The target is a DUF1825 domain-containing protein from Eurybiavirus, possibly a single domain of it: MKFFQSEVVQQELHQMQELYMDINKMGLMLSLDQKKEQLQKMMRLIEIQQTMYMRVSLSEDPEAKKLVDQVKNAAAMLGMPKEEIGPQFYDKLKENVRKMMKELPE

The starting binder is an antibody Fv, made of VH and VL: VH: EVQLVESGGGLVQPGGSLRLSCAASGFTFSIYGMNWVRQAPGKGLEWVSYIHSSGSSTYYADSVKGRFTISRDNAKNSLYLQMNSLRAEDTAVYYCAREGITLFGPSGLDHWGQGTLVTVSS VL: DIQLTQSPSSLSASVGDRVTITCQASQDILFKLNWYQQKPGKAPKLLIYDSANLQTGVPSRFSGSGSGTDFTFTISSLQPEDIATYYCQQDASGFPLTFGGGTKVEIK

Predicted starting complex, target first:
Amino acid sequence: MKFFQSEVVQQELHQMQELYMDINKMGLMLSLDQKKEQLQKMMRLIEIQQTMYMRVSLSEDPEAKKLVDQVKNAAAMLGMPKEEIGPQFYDKLKENVRKMMKELPE
Amino acid sequence: EVQLVESGGGLVQPGGSLRLSCAASGFTFSIYGMNWVRQAPGKGLEWVSYIHSSGSSTYYADSVKGRFTISRDNAKNSLYLQMNSLRAEDTAVYYCAREGITLFGPSGLDHWGQGTLVTVSS
Amino acid sequence: DIQLTQSPSSLSASVGDRVTITCQASQDILFKLNWYQQKPGKAPKLLIYDSANLQTGVPSRFSGSGSGTDFTFTISSLQPEDIATYYCQQDASGFPLTFGGGTKVEIK
């Protein structure tokens, strides 16, 4: 309960929600400029998700702990070993987005 | 415990107006996106409208655009649906539903109220 | 808009049977498919989110799988209290959110 009452946590959750919705509005058939914009929004989203993961991991709030379990389950669905789940999961996601950005024509 | 309680349903004539309310308790309302979903008698579920956790963005099904307005008051833990120019096909049970949160985005409609019946009939 | 085609529309099974319901999306929705149970006269209840994640408090006999366009919901051993209509729903490509047509599950 106290975790979600923090102004910083609420602001970050609002930003994550806005970025997620912005990315979804763009769809899948994108021009080059739109794809660059989408990847930039994805990078920012992953960075906030990583920060939030760290805050949640340090929290004693039982409701916050449920979010950590959801990350572990999602990573397992993607085939990652559970022992590799943690901040490194988000570093891998950021690396994948960076590769996609470098593969785009200038 | 999470609770959502709808109110404001009733009988109304075509062309009339009605305002639905949803009172939220047991959670931090202001961090959740909220939805209205309706179900006509004997029919399936139909999404009606969504509002961002801050109230900054709203979305509507094509069938209700221009007639319905979703709003929220985070200080009062309340969600609203203003329904204008009502038609017979708007007859349904209306549910408010909370959008779940994950670190990967929305996770479905994880809590629903009991619903409030709106009947539009001459 | 993303259309969800749910099959079958109804089924009858015995207690203890394995029940399988499918949901097919009109376009790729990645993992963004959710499953709900609605008992007669009650509000829907979220069972499965993002294809395969079990919602808190939901019995382990319920499961989901799939990605892309083809999704499966399974009750491993049907119980009398599982009489309900089940709906799939997507939240993948923005709005509108859309639901499948429902599958009514009855006990023989």

The site is almost entirely helical. One stretch of the target presents F4, Q10, L13, H14, Q17, E18, Y20, M21 and K25, mainly to CDR-H1 and CDR-H2. CDR-H3 reaches Y20 and a largely hydrophobic patch that includes M52, Y53, L67, V71, A74 and F89.

All structures and binding changes here come from computer prediction, with nothing measured at the bench. Numbering is sequential along each chain, and binder residues are marked VH or VL. Each mutant is compared with the parent, the best design up to that point.

## VH S54T

What does an extra methyl group do in CDR-H2? With VH S54T, the modelled interface is about as good as before. Serine only grazes the target's H14, whereas threonine packs against it, and VL Y49 settles against the target's Q70. These additions bring no clear gain, so the parent stays.

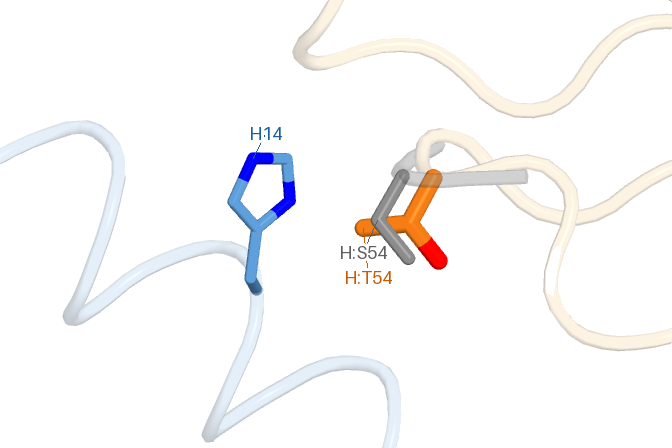
VH S54T beside the target's H14, with the old side chain in gray, the new one in orange and target residues in blue. These views use one predicted model apiece and draw its polar contacts as dashes; the text counts only contacts that most of the models share.

## VL N53Y

How does an aromatic ring fare in CDR-L2? VL N53Y comes out level in the prediction and is not kept. Asparagine brushes the target's N73 and M77. Tyrosine packs on both and hydrogen-bonds to the backbone of N73, so a better-connected side chain need not make a better design.

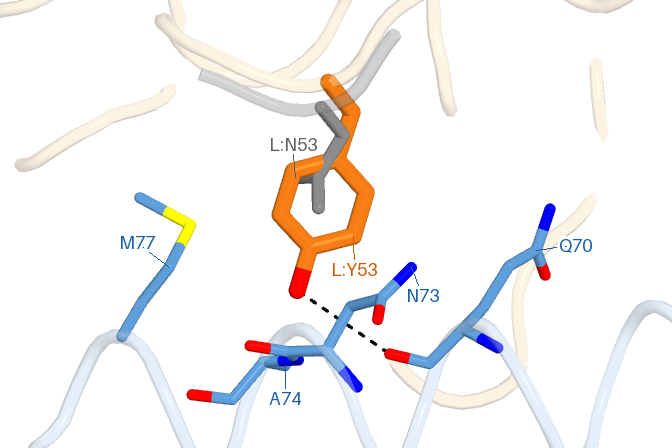
VL N53Y with the target's Q70, N73, A74 and M77.

## VL F31Y

Does a hydroxyl on this CDR-L1 ring matter? VL F31Y is expected to make little difference. Neither ring holds a steady contact with the target, which probably leaves the hydroxyl without a partner. Phenylalanine remains.

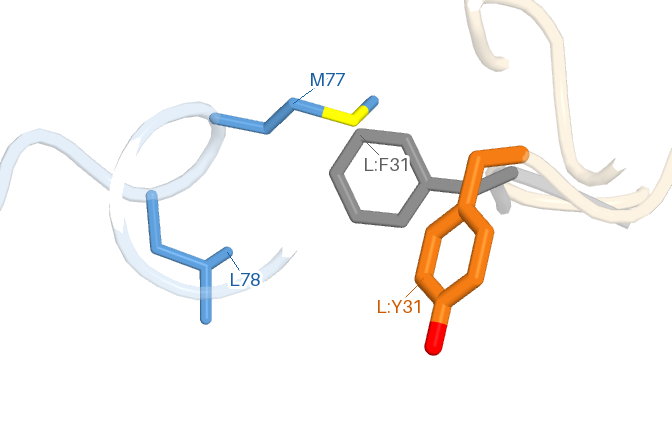
VL F31Y with the target's M77 and L78.

## VH I101H

What happens when a polar ring replaces a branched hydrocarbon in CDR-H3? The modelled interface deteriorates with VH I101H, and isoleucine stays. It lies lightly against the target's L13, L67 and Q70. The mutant cannot be placed reliably, so its contacts are unknown, but histidine may be a poor match for the neighbouring leucines.

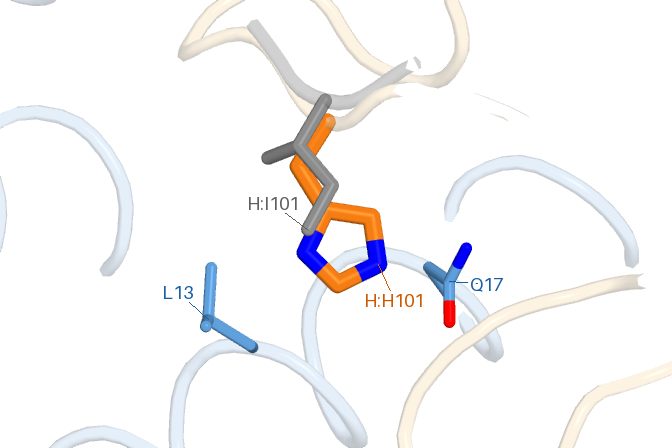
VH I101H with the target's L13 and Q17.

## VL S51A

Is a serine hydroxyl doing anything here in CDR-L2? Removing it with VL S51A leaves the prediction essentially unchanged. Neither serine nor alanine engages the target consistently, and the parent carries on.

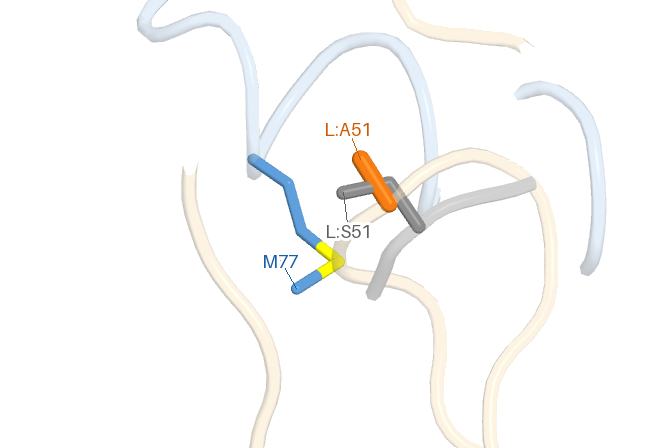
VL S51A with the target's M77.

## VL N53S

What about a smaller side chain at VL 53? VL N53S roughly ties with the parent in the prediction and is set aside. Serine skims the target's N73 and M77 just as asparagine does, while nearby VL Y49 gains packing and a hydrogen bond with the target's Q70. This position seems tolerant of both large and small residues.

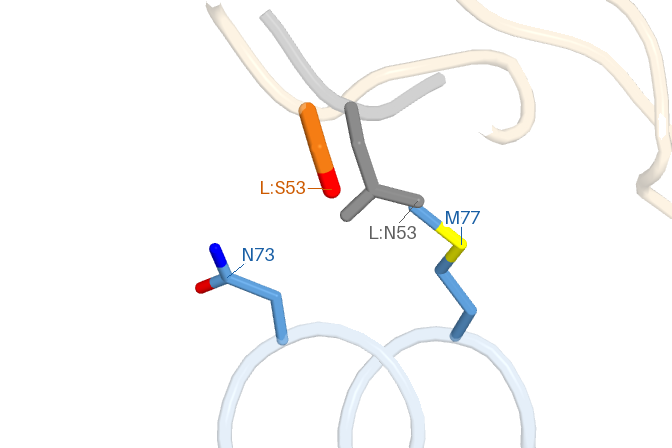
VL N53S with the target's N73 and M77.

## VH L103S

Can serine stand in for leucine in the middle of CDR-H3? VH L103S is expected to hurt, so leucine is retained. It packs among the target's M52, Y53, L67 and V71, and its backbone hydrogen-bonds to Q49. No dependable pose emerges for the mutant. A short, polar side chain probably leaves that hydrophobic pocket unfilled.

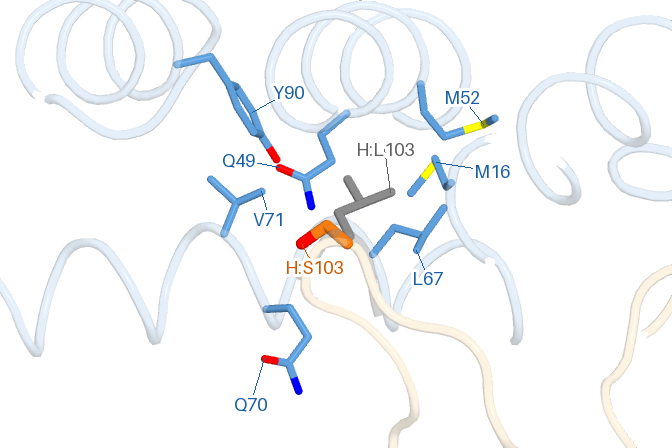
VH L103S with the target's M16, Q49, M52, L67, Q70, V71 and Y90.

## VL S51N

Does an amide change anything at VL 51? The modelled interface holds steady with VL S51N. Like serine and alanine, asparagine finds no lasting partner on the target, suggesting that this position contributes little. The parent is unchanged.

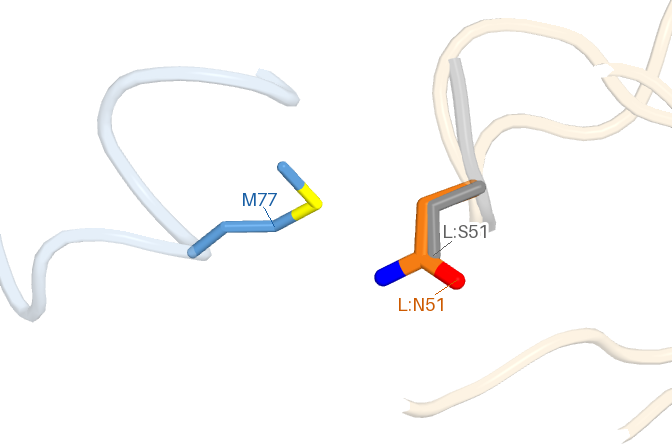
VL S51N with the target's M77.

## VH H52R

How does a positive charge fare in CDR-H2? VH H52R comes out about even in the prediction and is not adopted. Histidine hydrogen-bonds to the target's Q17 and packs on Q17, E18 and M21. Arginine keeps the M21 contact and forms salt bridges with E18 and D22, but sits near the target's positively charged K25.

VH S30 also loses its backbone hydrogen bond to the target's H14, and VH Y59 leaves M21. Gains and losses may simply cancel.

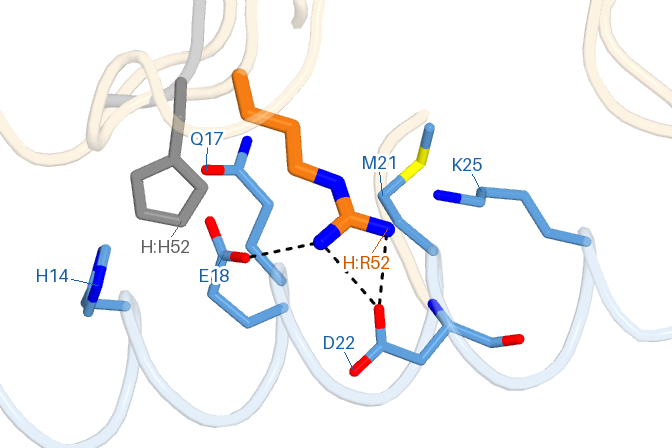
VH H52R with the target's H14, Q17, E18, M21, D22 and K25.

## VH G105R

What follows when a CDR-H3 glycine gains a long, charged side chain? With VH G105R, the modelled interface improves, and this mutant becomes the parent. Glycine scarcely reaches the target's Y20, while arginine both lies against it and hydrogen-bonds to it.

The neighbours adjust too. The backbone hydrogen bond to the target's Q49 passes from VH L103 to VH F104, and VH L103 bonds to the target's Y90 instead. VH F104 trades packing on the target's V71 for L78. The benefit may come from both the grip on Y20 and the reseated loop.

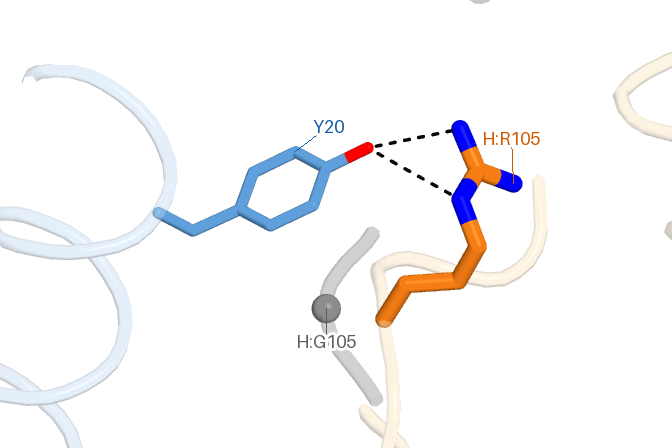
VH G105R with the target's Y20.

## VL Y49T

Does the size of a framework residue count? VL Y49T comes out behind in the prediction, and tyrosine stays. Its ring only skirts the target's Q70 and N73, and threonine has no steady contact at all.

CDR-H3 shifts as well: VH T102, L103 and F104 lose their contacts with the target's Q70, Y90 and L78, respectively. New contacts form, including backbone hydrogen bonds to the target's Q70 and Q49, but do not compensate. The tyrosine may help hold the loop in position.

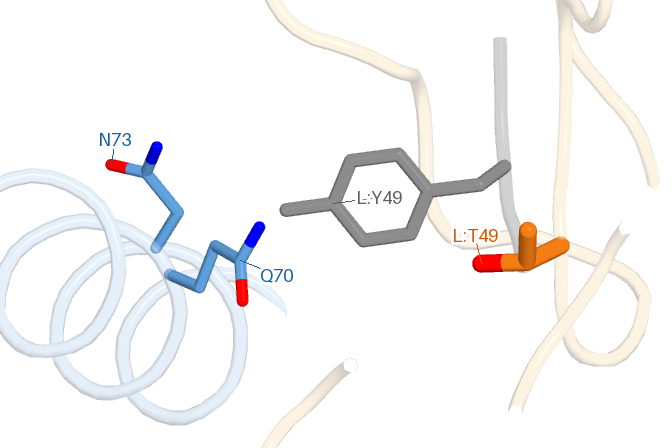
VL Y49T with the target's Q70 and N73.

## VH I31M

Are two hydrophobic residues interchangeable in CDR-H1? The modelled interface deteriorates sharply with VH I31M, which is discarded. Isoleucine nestles against the target's F4, Q10 and L13. The mutant's placement is too uncertain to reveal a cause, though a compact, branched shape may fit here better than a long, flexible one.

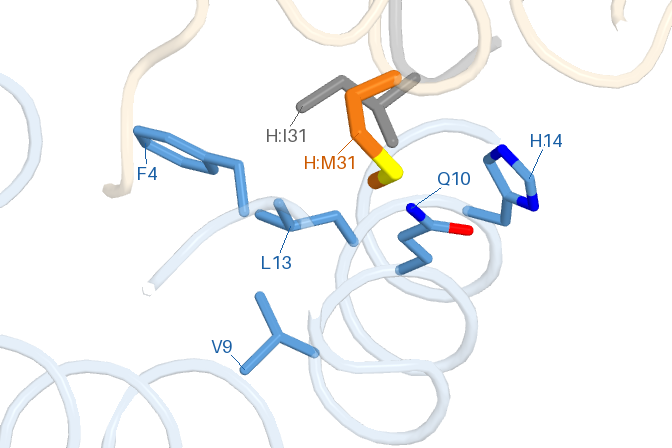
VH I31M with the target's F4, V9, Q10, L13 and H14.

## VH R105L

How does a purely hydrophobic side chain do at VH 105? VH R105L is expected to hurt badly, so arginine remains. Leucine still packs on the target's Y20 and also reaches L45, but cannot make arginine's hydrogen bond.

VH L103 regains its bond to the target's Q49 yet slips off M52 and Y53. VH I31 loses the target's Q10, while VH T28 picks up F4 and E63. Covering Y20 is apparently not enough: arginine's polar end and the seating of the loop may both matter.

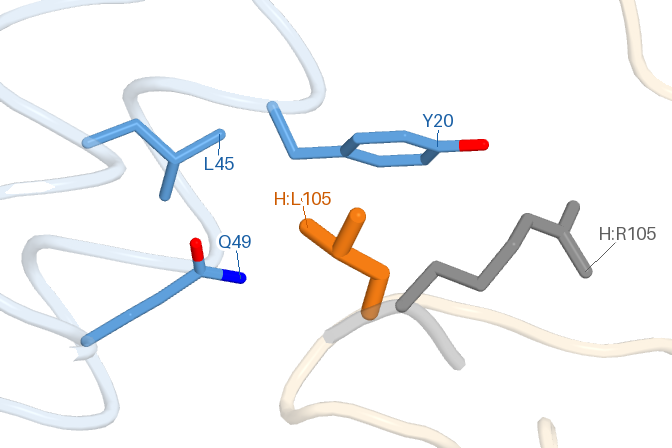
VH R105L with the target's Y20, L45 and Q49.

## VH I101L

What does moving a side chain's branch point do? VH I101L comes out ahead in the prediction and is carried forward. Where isoleucine only brushes the target's L13, L67 and Q70, leucine packs on L67. VH L103 adds the target's M16 and VH T28 adds F4, although VL D50 loses M77. Given the histidine result, this spot seems to favor a hydrocarbon, with leucine's shape fitting better.

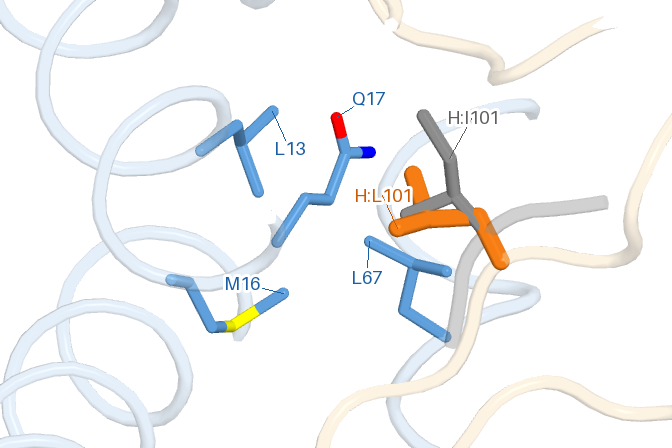
VH I101L with the target's L13, M16, Q17 and L67.

## VH H52L

How does a nonpolar residue fare at VH 52? The modelled interface improves with VH H52L, giving a new parent. In the design it replaces, histidine hydrogen-bonds to the backbone of the target's H14 and packs on H14, Q17 and M21. Leucine gives up the bond and rests on Q17, E18 and M21.

VH S56 gains a hydrogen bond to the target's E18, while VH Y59 loses M21. Leucine may suit the methionine and the carbon stems of Q17 and E18, leaving the polar pairing to a neighbour.

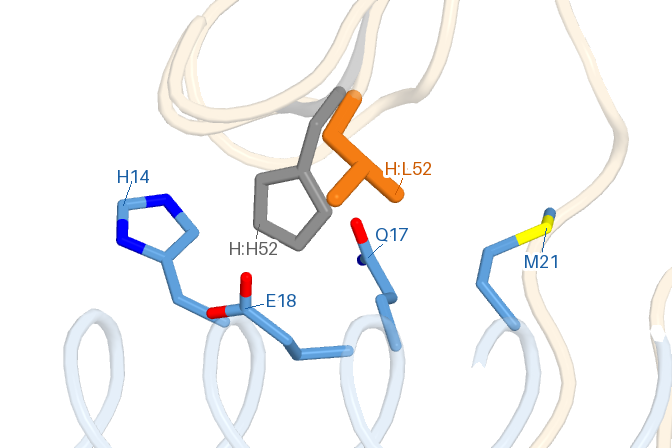
VH H52L with the target's H14, Q17, E18 and M21.

## VH L101I

Does the branch point matter now that VH 52 has changed? VH L101I falls behind in the prediction, so leucine is kept. Both make only glancing contacts here, leucine with the target's M16, Q17, L67 and Q70, and isoleucine with L13, L67 and Q70.

VH L103 gains the target's V71, but VH I31 loses a backbone hydrogen bond to Q17 and VH L52 loses E18. Leucine's advantage may therefore lie partly in how the other loops settle.

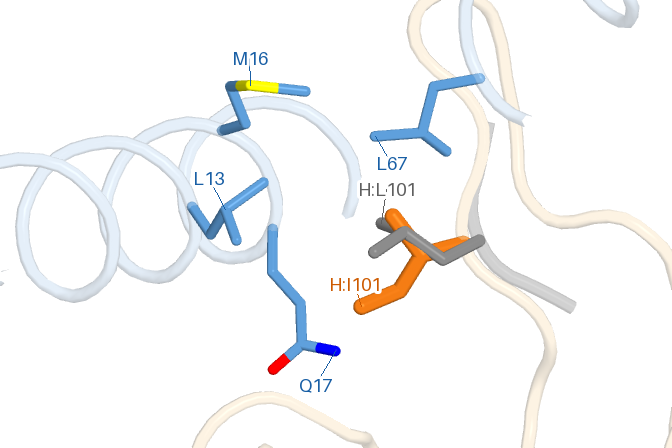
VH L101I with the target's L13, M16, Q17 and L67.

## What this target wants

The best design carries VH H52L, I101L and G105R. It comes out far ahead of the start in the prediction, with a confidently modelled interface.

Its sequence is: VH: EVQLVESGGGLVQPGGSLRLSCAASGFTFSIYGMNWVRQAPGKGLEWVSYILSSGSSTYYADSVKGRFTISRDNAKNSLYLQMNSLRAEDTAVYYCAREGLTLFRPSGLDHWGQGTLVTVSS VL: DIQLTQSPSSLSASVGDRVTITCQASQDILFKLNWYQQKPGKAPKLLIYDSANLQTGVPSRFSGSGSGTDFTFTISSLQPEDIATYYCQQDASGFPLTFGGGTKVEIK

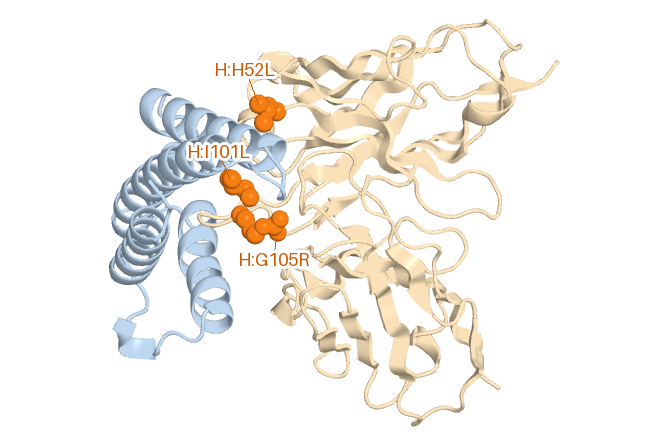
The whole final complex, with the target in pale blue, the binder in pale orange and the side chains that differ from the start as orange spheres.

The predictions favor an interface carried mainly by VH. In CDR-H3, they favor leucine at VH 101 and at VH 103, the latter against the target's M16, M52, Y53 and L67. Arginine at VH 105 supplies both packing and a hydrogen bond to the target's Y20. VH F104, never varied, lies against the target's A74, M77, F89 and L93.

Across the site, they favor isoleucine at VH 31, against the target's F4, Q10 and L13, and leucine at VH 52, against Q17, E18 and M21, with neighbouring serines providing hydrogen bonds. Tyrosine is preferred at VL 49, where it ends up hydrogen-bonded to the target's N73.

The replacements to avoid, by these predictions, are methionine at VH 31 and leucine at VH 105 above all, followed by histidine or isoleucine at VH 101, serine at VH 103 and threonine at VL 49. Those tried at VH 54 and VL 31, 51 and 53 make little predicted difference, as do the salt bridges offered by arginine at VH 52.